# A nanobody against the toxin RelE

A glutamate near the end of a helix stands out on this target, the addiction module toxin RelE from Bacteroidota. In the starting model, arginines from the nanobody's CDR3 loop gather around it, while the same loop pairs with a neighbouring target strand.

Target sequence: MKYTIKPLSQFMKAAKRLKKRYASFVEDYERLLDSLEANPALGTSLGNNMRKIRMGVVSKGKGKRGGLRVVTYTIIVAIEETHIYLVYIYDKSDQNNVTEAELKEILKRNNLL

Starting nanobody: EVQLLESGGGEVQPGGSLRLSCAASGFTFSGYTMSWYRQAPGKQREWVSTITASGYTYYAESVKGRFTISRDNAKNTLYLQMSSLRAEDTAVYYCAKRERILDGFSREIKIYWGQGTLVTVKP

Backbone model:
């Protein structure tokens, strides 16, 4: 069995901004990867093989509401091979949610729809 | 050759306890994240618990508070202490070695499986 956790281009772009904002981001991202590695079904289902995950940010502090949100898309690409794509990441301070239309557009841009 | 040999399965009454063991060889046990998975008849194999090389532990929601994963690096042995067992815990339990093949922005993980040990919780 092989799992691949792979960030899409839009996720990487947003993550670069968040890394500049939060000093702990790299360590927080490593913890996210560790959690997904441990539990590939992490998060709340959004339907269409997508899930939403809460990601804590140590340097954000207790006085800030929410945390980061990560959206994943999981597909079986071959016998004994599963890909978990990191579709999008956002700060709850910047936006409350992300729409299905936005997520589908990201998937289409990456040839996953 | 990676070898994982599970033991400790058997029949138990609801509310009972079992301790599973996994003897590991063919690799430097202390350097790898280890997991337990399980597979009930007619269902997909599901993740149960993980312990990292550094000792951090993770649990599926369905077993949290009832199961405890541990490791003994001196004995190259992984453990799963199961308590408050329920009928839905009936499954073949698999020891798993987790190997990172790629670790960066992306991560690739290969999973090596043991042969499994059967746990039956009688109704």
């Amino acid at each position: 069995m092989k799992y691949t956790i792979k960030p899409l281009s839009q996720f990487m772009k947003a993550a670069k901004r968040l890394k500049k904002r939060y000093a702990s981001f790299v360590e927080d991202y490593e913890r996210l990867l560790d959690s997904l590695e441990a539990n590939p079904a992490l998060g709340t289902s959004l339907g269409n093989n997508m899930r939403k995950i809460r990601m804590g940010v140590v340097s954000k502090g207790k006085g800030k509401r929410g945390g980061l949100r990560v959206v994943t898309y999981t597909i079986i690409v071959a016998i004994e091979e599963t890909h978990i794509y990191l579709v999008y990441i956002y700060d709850k301070s910047d936006q409350n949610n992300v729409t299905e239309a936005e997520l589908k557009e990201i998937l289409k841009r990456n040839n996953l729809l | 050759e990676v070898q994982l040999l599970e033991s400790g399965g058997g029949e138990v009454q609801p509310g009972g306890s079992l301790r599973l063991s996994c003897a590991a060889s063919g690799f430097t046990f202390s350097g790898y994240t280890m997991s337990w998975y399980r597979q009930a008849p007619g269902k997909q194999r599901e993740w149960v618990s993980t312990i990292t090389a550094s000792g951090y532990t993770y649990y599926a929601e369905s077993v949290k508070g009832r199961f405890t994963i541990s490791r003994d690096n001196a004995k190259n042995t992984l453990y799963l202490q199961m308590s408050s067992l329920r009928a839905e815990d009936t499954a073949v339990y698999y020891c798993a070695k987790r190997e990172r093949i790629l670790d960066g922005f992306s991560r690739e993980i290969k999973i090596y499986w043991g042969q499994g040990t059967l746990v039956t919780v009688k109704p």

All structures and binding changes here are computational predictions, unconfirmed by measurement. Residues are numbered sequentially along each chain, not by an antibody scheme. Each variant is compared with the reference, the best design so far, which changes only when a variant improves on it.

## CDR3 and the acidic helix

What verdict describes the predicted effect of R107V on binding? Decline. Binder R107 forms salt bridges with target D34 and E37, rests against target L33 and shares a backbone hydrogen bond with target I5. Valine cannot form salt bridges, a plausible cost in this loop, though its own placement is uncertain.

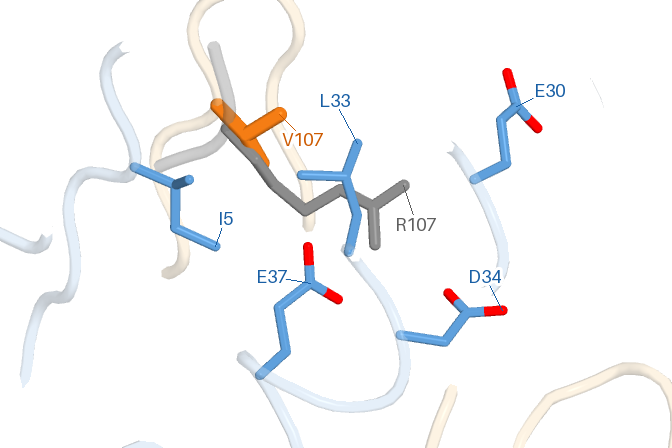
R107V, with the old side chain gray, the new one orange, and target I5, L33, D34 and E37 blue. The close-ups each come from a single predicted structure, whose polar contacts are dashed; a bond that most other predictions lack is treated as absent in the text.

How does R107N affect recognition of the target? Recognition is predicted to suffer. No reliable arrangement emerges, but asparagine is shorter than arginine and neutral, so polarity alone seems a poor substitute here.

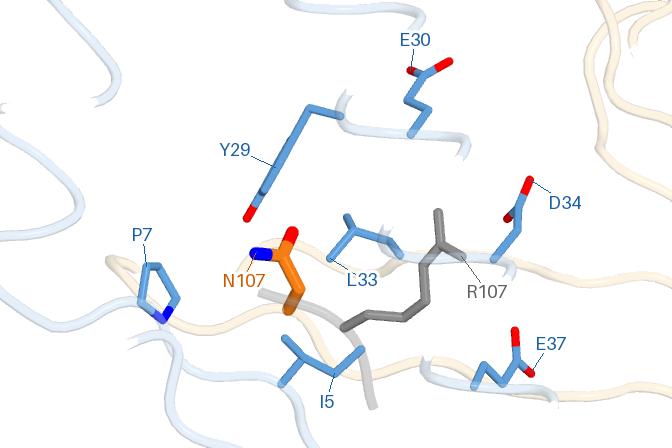
R107N beside target I5, L33, D34 and E37.

After G104V, how well is the nanobody expected to bind? Probably less well than before. Binder G104 only grazes target Y29 and L33, and the variant's geometry is unresolved, so contacts explain little. The loop may need glycine's backbone freedom.

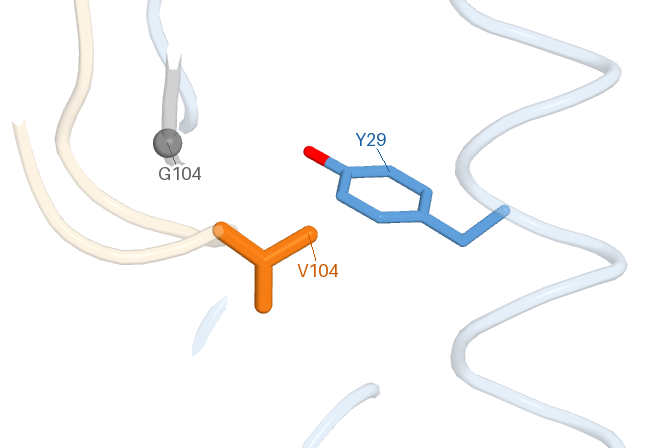
G104V beside target Y29.

Is predicted binding gained or reduced with S106R+R107K+I111V? Reduced. In the reference, binder S106 brushes target K6, and binder I111 lies against target M1 and Y3. An arginine might repel that lysine, or binder K107 might reach the acidic helix poorly, but the model is unreliable and no mutation can be singled out.

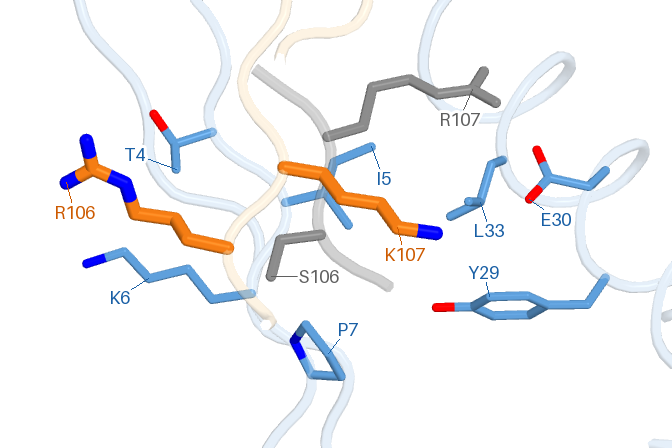
S106R+R107K with target I5, K6, P7 and L33.

What is the call on S106P: keep, cut or indifferent? Cut; predicted binding worsens. The serine's faint contacts with target I5, K6 and P7 hardly account for this. Proline might distort the adjoining strand pairing, though no trustworthy structure shows it.

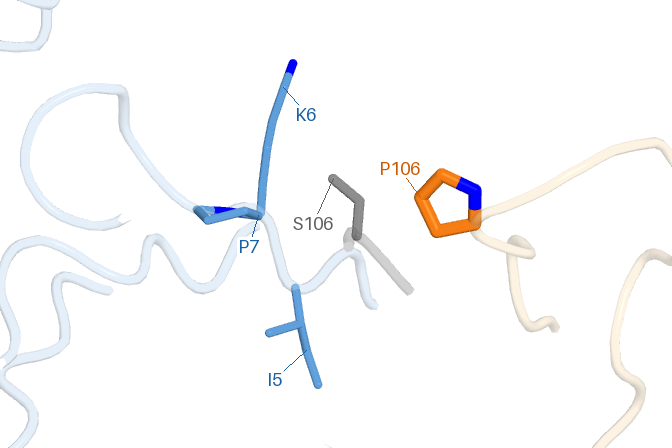
S106P laid onto the earlier design's pose, with target I5, K6 and P7.

What does T33S+R107V+E108I do to modelled binding? Decline. Binder T33 has no steady contact to lose, but binder E108 touches target T4, and valine gives up the arginine's salt bridges. The new contacts cannot be read with confidence.

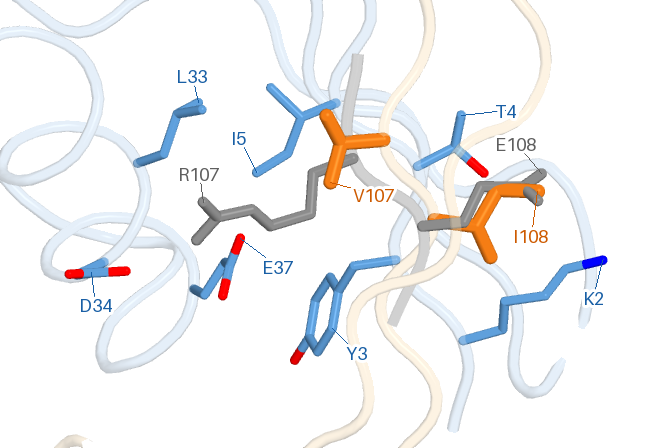
R107V+E108I with target T4, I5, D34 and E37.

What happens to recognition with F105L+R107I? It is expected to suffer. Binder F105 leans on target M12 and makes a backbone hydrogen bond to target Y29. Losing both the ring and the charge may loosen the loop, whose new position is unclear.

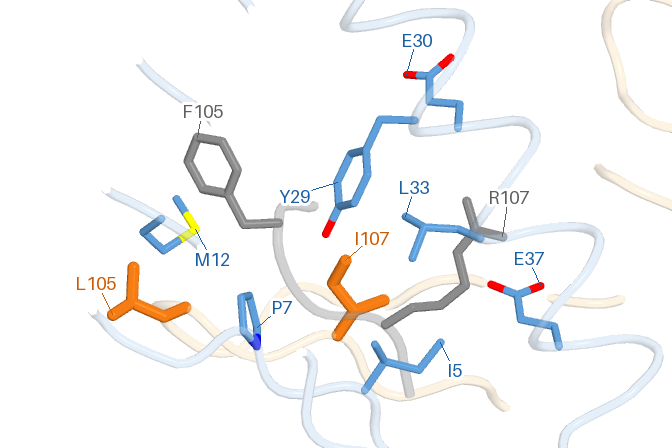
F105L+R107I with target M12, Y29, L33 and E37.

After F105I+R107V, how well does the nanobody bind? Probably less well, the prediction says. The ring beside target M12 and the charge beside target D34 and E37 again disappear. This pair of branched hydrophobic residues apparently fails to compensate, and gives no dependable binding geometry.

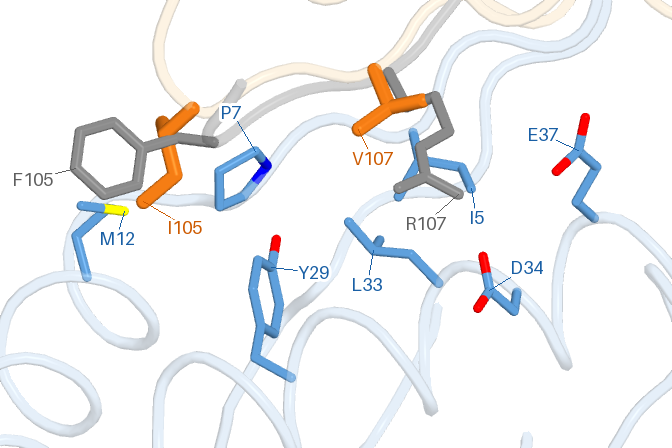
F105I+R107V with target M12, Y29, D34 and E37.

## The strand edge and the base of CDR3

Is binding gained or reduced with I111V? Gained, by prediction, and this variant becomes the reference. Like isoleucine, binder V111 hydrogen-bonds to the backbone of target M1 and nestles against target M1 and Y3. The unchanged contacts do not explain the gain; perhaps the smaller side chain fits more easily.

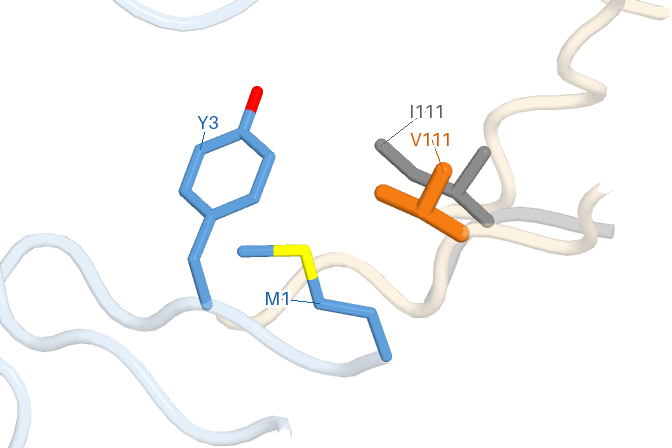
I111V beside target M1 and Y3.

On this reference, is R107V one to keep, cut or treat with indifference? Cut; computed binding worsens greatly. Besides its salt bridges, binder R107 here hydrogen-bonds to the backbone of target L33. A valine side chain can supply neither interaction, and the variant cannot be placed reliably.

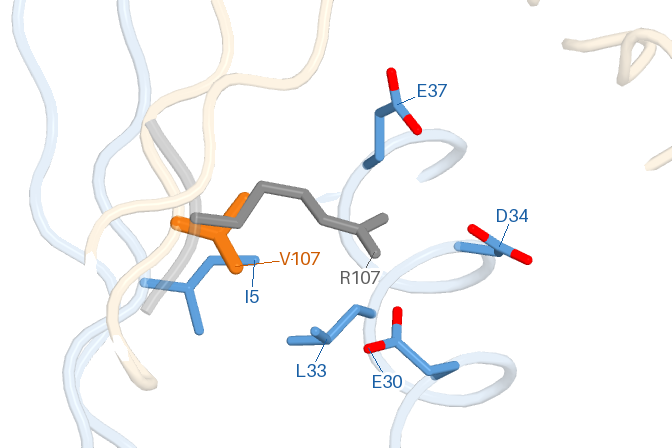
R107V with target I5, L33, D34 and E37.

Which word sums up the predicted effect of T33S+R98L? Improvement, and a large one, so both mutations carry forward. Binder R98 gives up a hydrogen bond to the backbone of target E37. The new leucine lightly touches target Y3 and E37, and binder S33 just reaches that glutamate. Such modest contacts leave the gain unexplained. Relief of crowding is possible, but neither mutation can claim the credit alone.

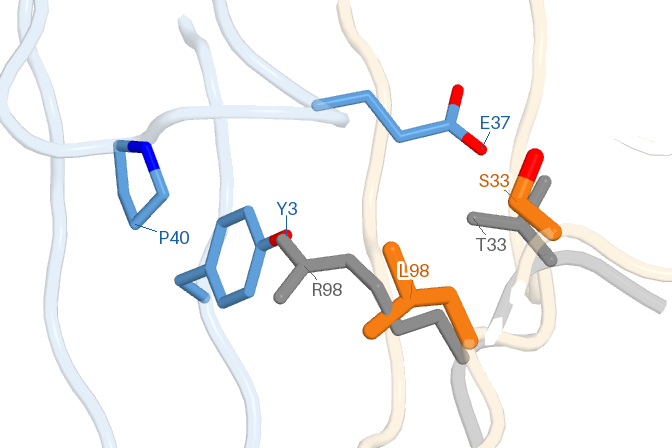
T33S+R98L with target Y3, E37 and P40.

How does recognition respond to G104P+I109T+V111P? It is predicted to suffer badly. In the reference, binder I109 and V111 pair backbone to backbone with target Y3 and M1. Proline lacks an amide hydrogen for such pairing, threonine offers less hydrophobic surface, and replacing binder G104 stiffens the loop. Any of these could matter, and the new structure is too uncertain to decide.

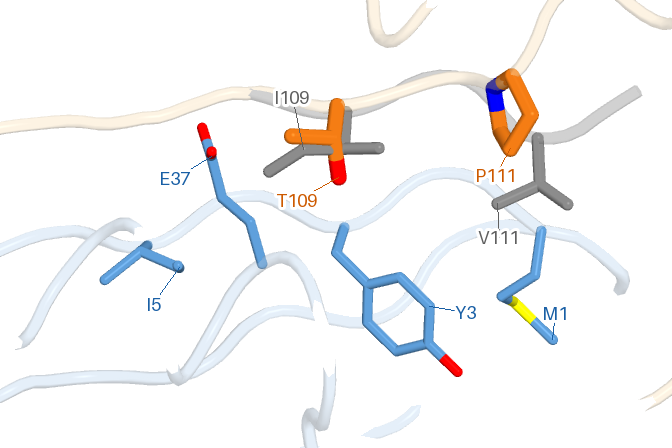
I109T+V111P with target M1, Y3, I5 and E37.

## The helix face and its rim

After R107V on the current reference, how well is the nanobody expected to bind? Probably far less well. Binder V107 retains the backbone bond to target I5, but the salt bridges to target E30, D34 and E37 vanish, along with packing against target L33. Binder F105 also loses its bond to target Y29, suggesting that the disturbance spreads along the loop.

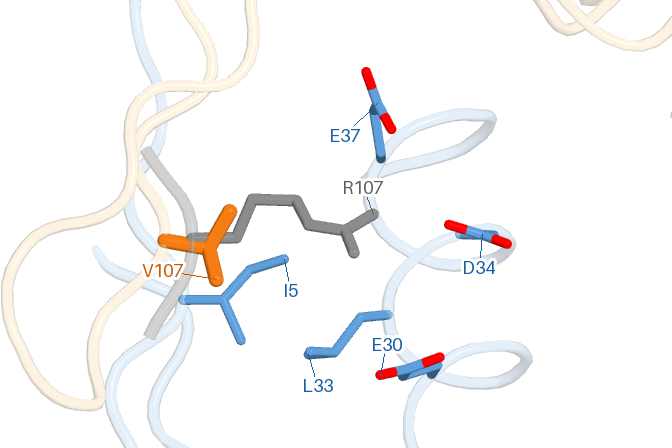
R107V with target I5, E30, D34 and E37.

Is modelled binding gained or reduced with S106I+R107V? Sharply reduced. Binder I106 meets target K6 more fully than serine does, and binder V107 maintains contact with target I5 and L33. Binder Y58 gains packing against target S35, and binder R100 a salt bridge to target E30. These additions apparently cannot offset losing the salt bridges at position 107 and the bond to target Y29.

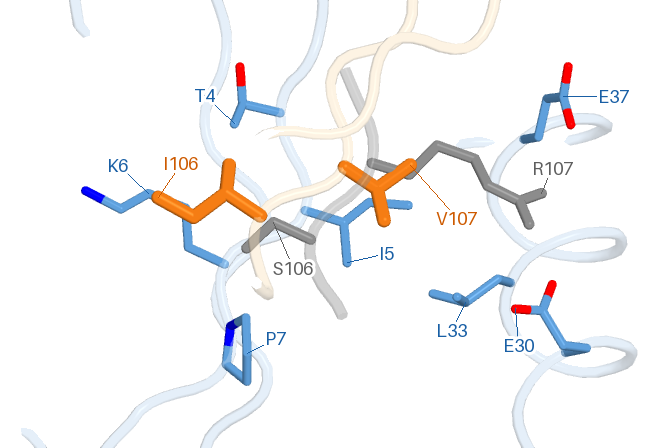
S106I+R107V with target I5, K6, L33 and E37.

Keep, cut or indifferent for S33Y? Cut; predicted binding worsens. Tyrosine presses against target E37 and A38, where serine merely skims the glutamate. However, binder W47 loses contact with target A38, and binder R107 its salt bridge to target E30. The bulky ring may gain its place at other residues' expense.

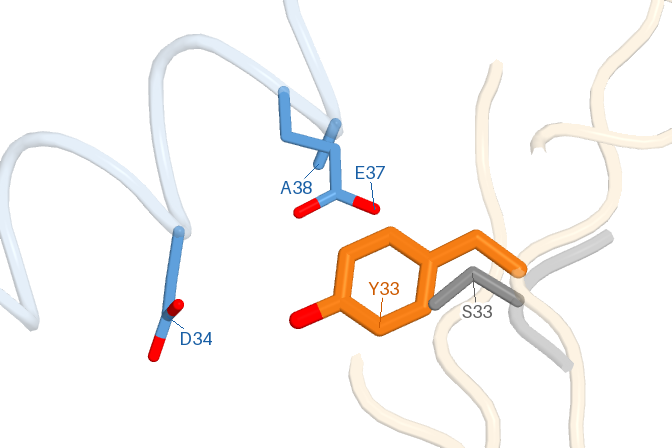
S33Y beside target D34, E37 and A38.

What binding change is predicted for F105T+E108T? None, essentially, so the reference stays. Binder position 105 trades its contacts with target M12 and Y29 for packing against target P7. Binder position 108 trades a salt bridge with target K2 for a hydrogen bond to target T4. The exchanges may roughly cancel.

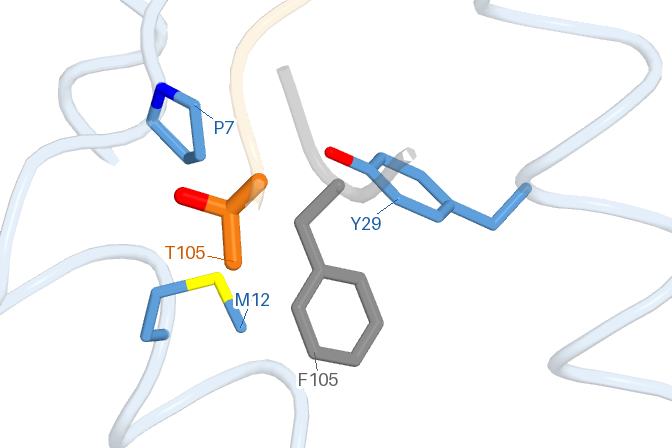
F105T with target P7, M12 and Y29.

What does I101T+F105T+R107V do to recognition? Recognition is predicted to improve, and the variant becomes the reference. Binder T105 sits against target P7, while binder V107 loses the salt bridges but preserves contact with target I5 and L33. Elsewhere, binder S33 gains a hydrogen bond to target E37, and binder T52 and Y56 meet target D34 and R31, although binder T50 loses its hydrogen bond to target A38.

The loop may settle differently, letting CDR1 and CDR2 share the helix. Valine's effect evidently depends on its companions, but their roles are not separated, and even binder T101, with no steady target contact, could contribute.

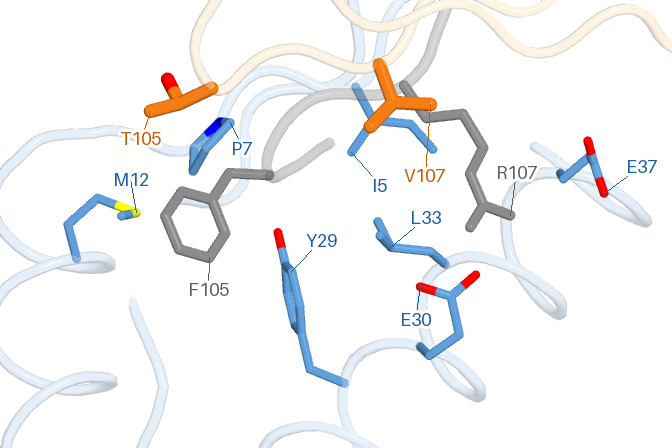
F105T+R107V with target I5, P7, M12, L33 and E37.

After T52N+D103I+S106I, how well is the nanobody expected to bind? Probably about as well as before, so these mutations are not retained. Binder I106 touches target K6 as serine does, and binder position 103 still has no steady contact. Lost packing against target D34 and R31 may be balanced by the restored bond to target A38 and added packing against target Y3 and I5.

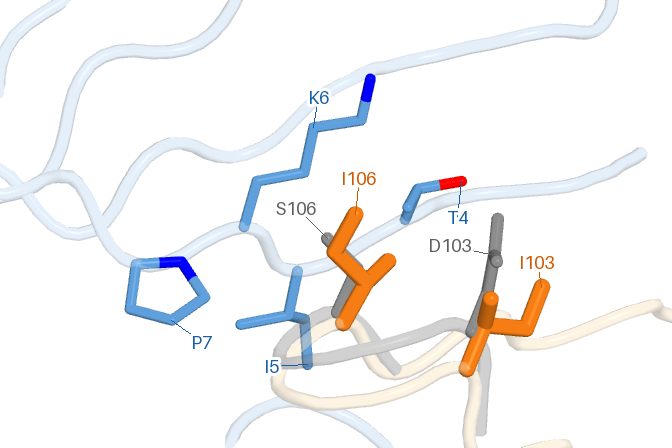
D103I+S106I with target T4, I5, K6 and P7.

## The whole interface

The best design overall carries T33S+R98L+I101T+F105T+R107V+I111V. It is predicted to bind far better than the start, and its interface is modelled with confidence.

Final nanobody: EVQLLESGGGEVQPGGSLRLSCAASGFTFSGYSMSWYRQAPGKQREWVSTITASGYTYYAESVKGRFTISRDNAKNTLYLQMSSLRAEDTAVYYCAKLERTLDGTSVEIKVYWGQGTLVTVKP

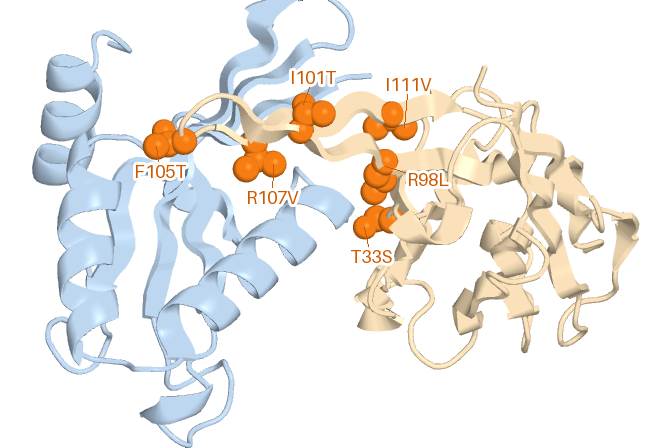
The final complex, with the target pale blue, the binder pale orange and side chains that differ from the start as orange spheres.

The predictions favor a CDR3 that extends the target's sheet, with binder V107, I109 and V111 pairing with target I5, Y3 and M1 and supplying branched hydrophobic side chains. Binder Y37 and W113 add aromatic packing around target M1.

Along the acidic helix, the favored design keeps a positive charge, binder R100, against target E30, D34 and E37. A small polar residue at binder position 33 and leucine at 98 work as a pair beside target E37, while the rings of binder W47 and Y58 cover target A38.

The predictions argue against tyrosine at binder position 33, valine in place of glycine at 104, and proline in or beside the paired strand. They favor keeping arginine at 107 unless the loop changes with it: valine comes out ahead only alongside threonines at 101 and 105.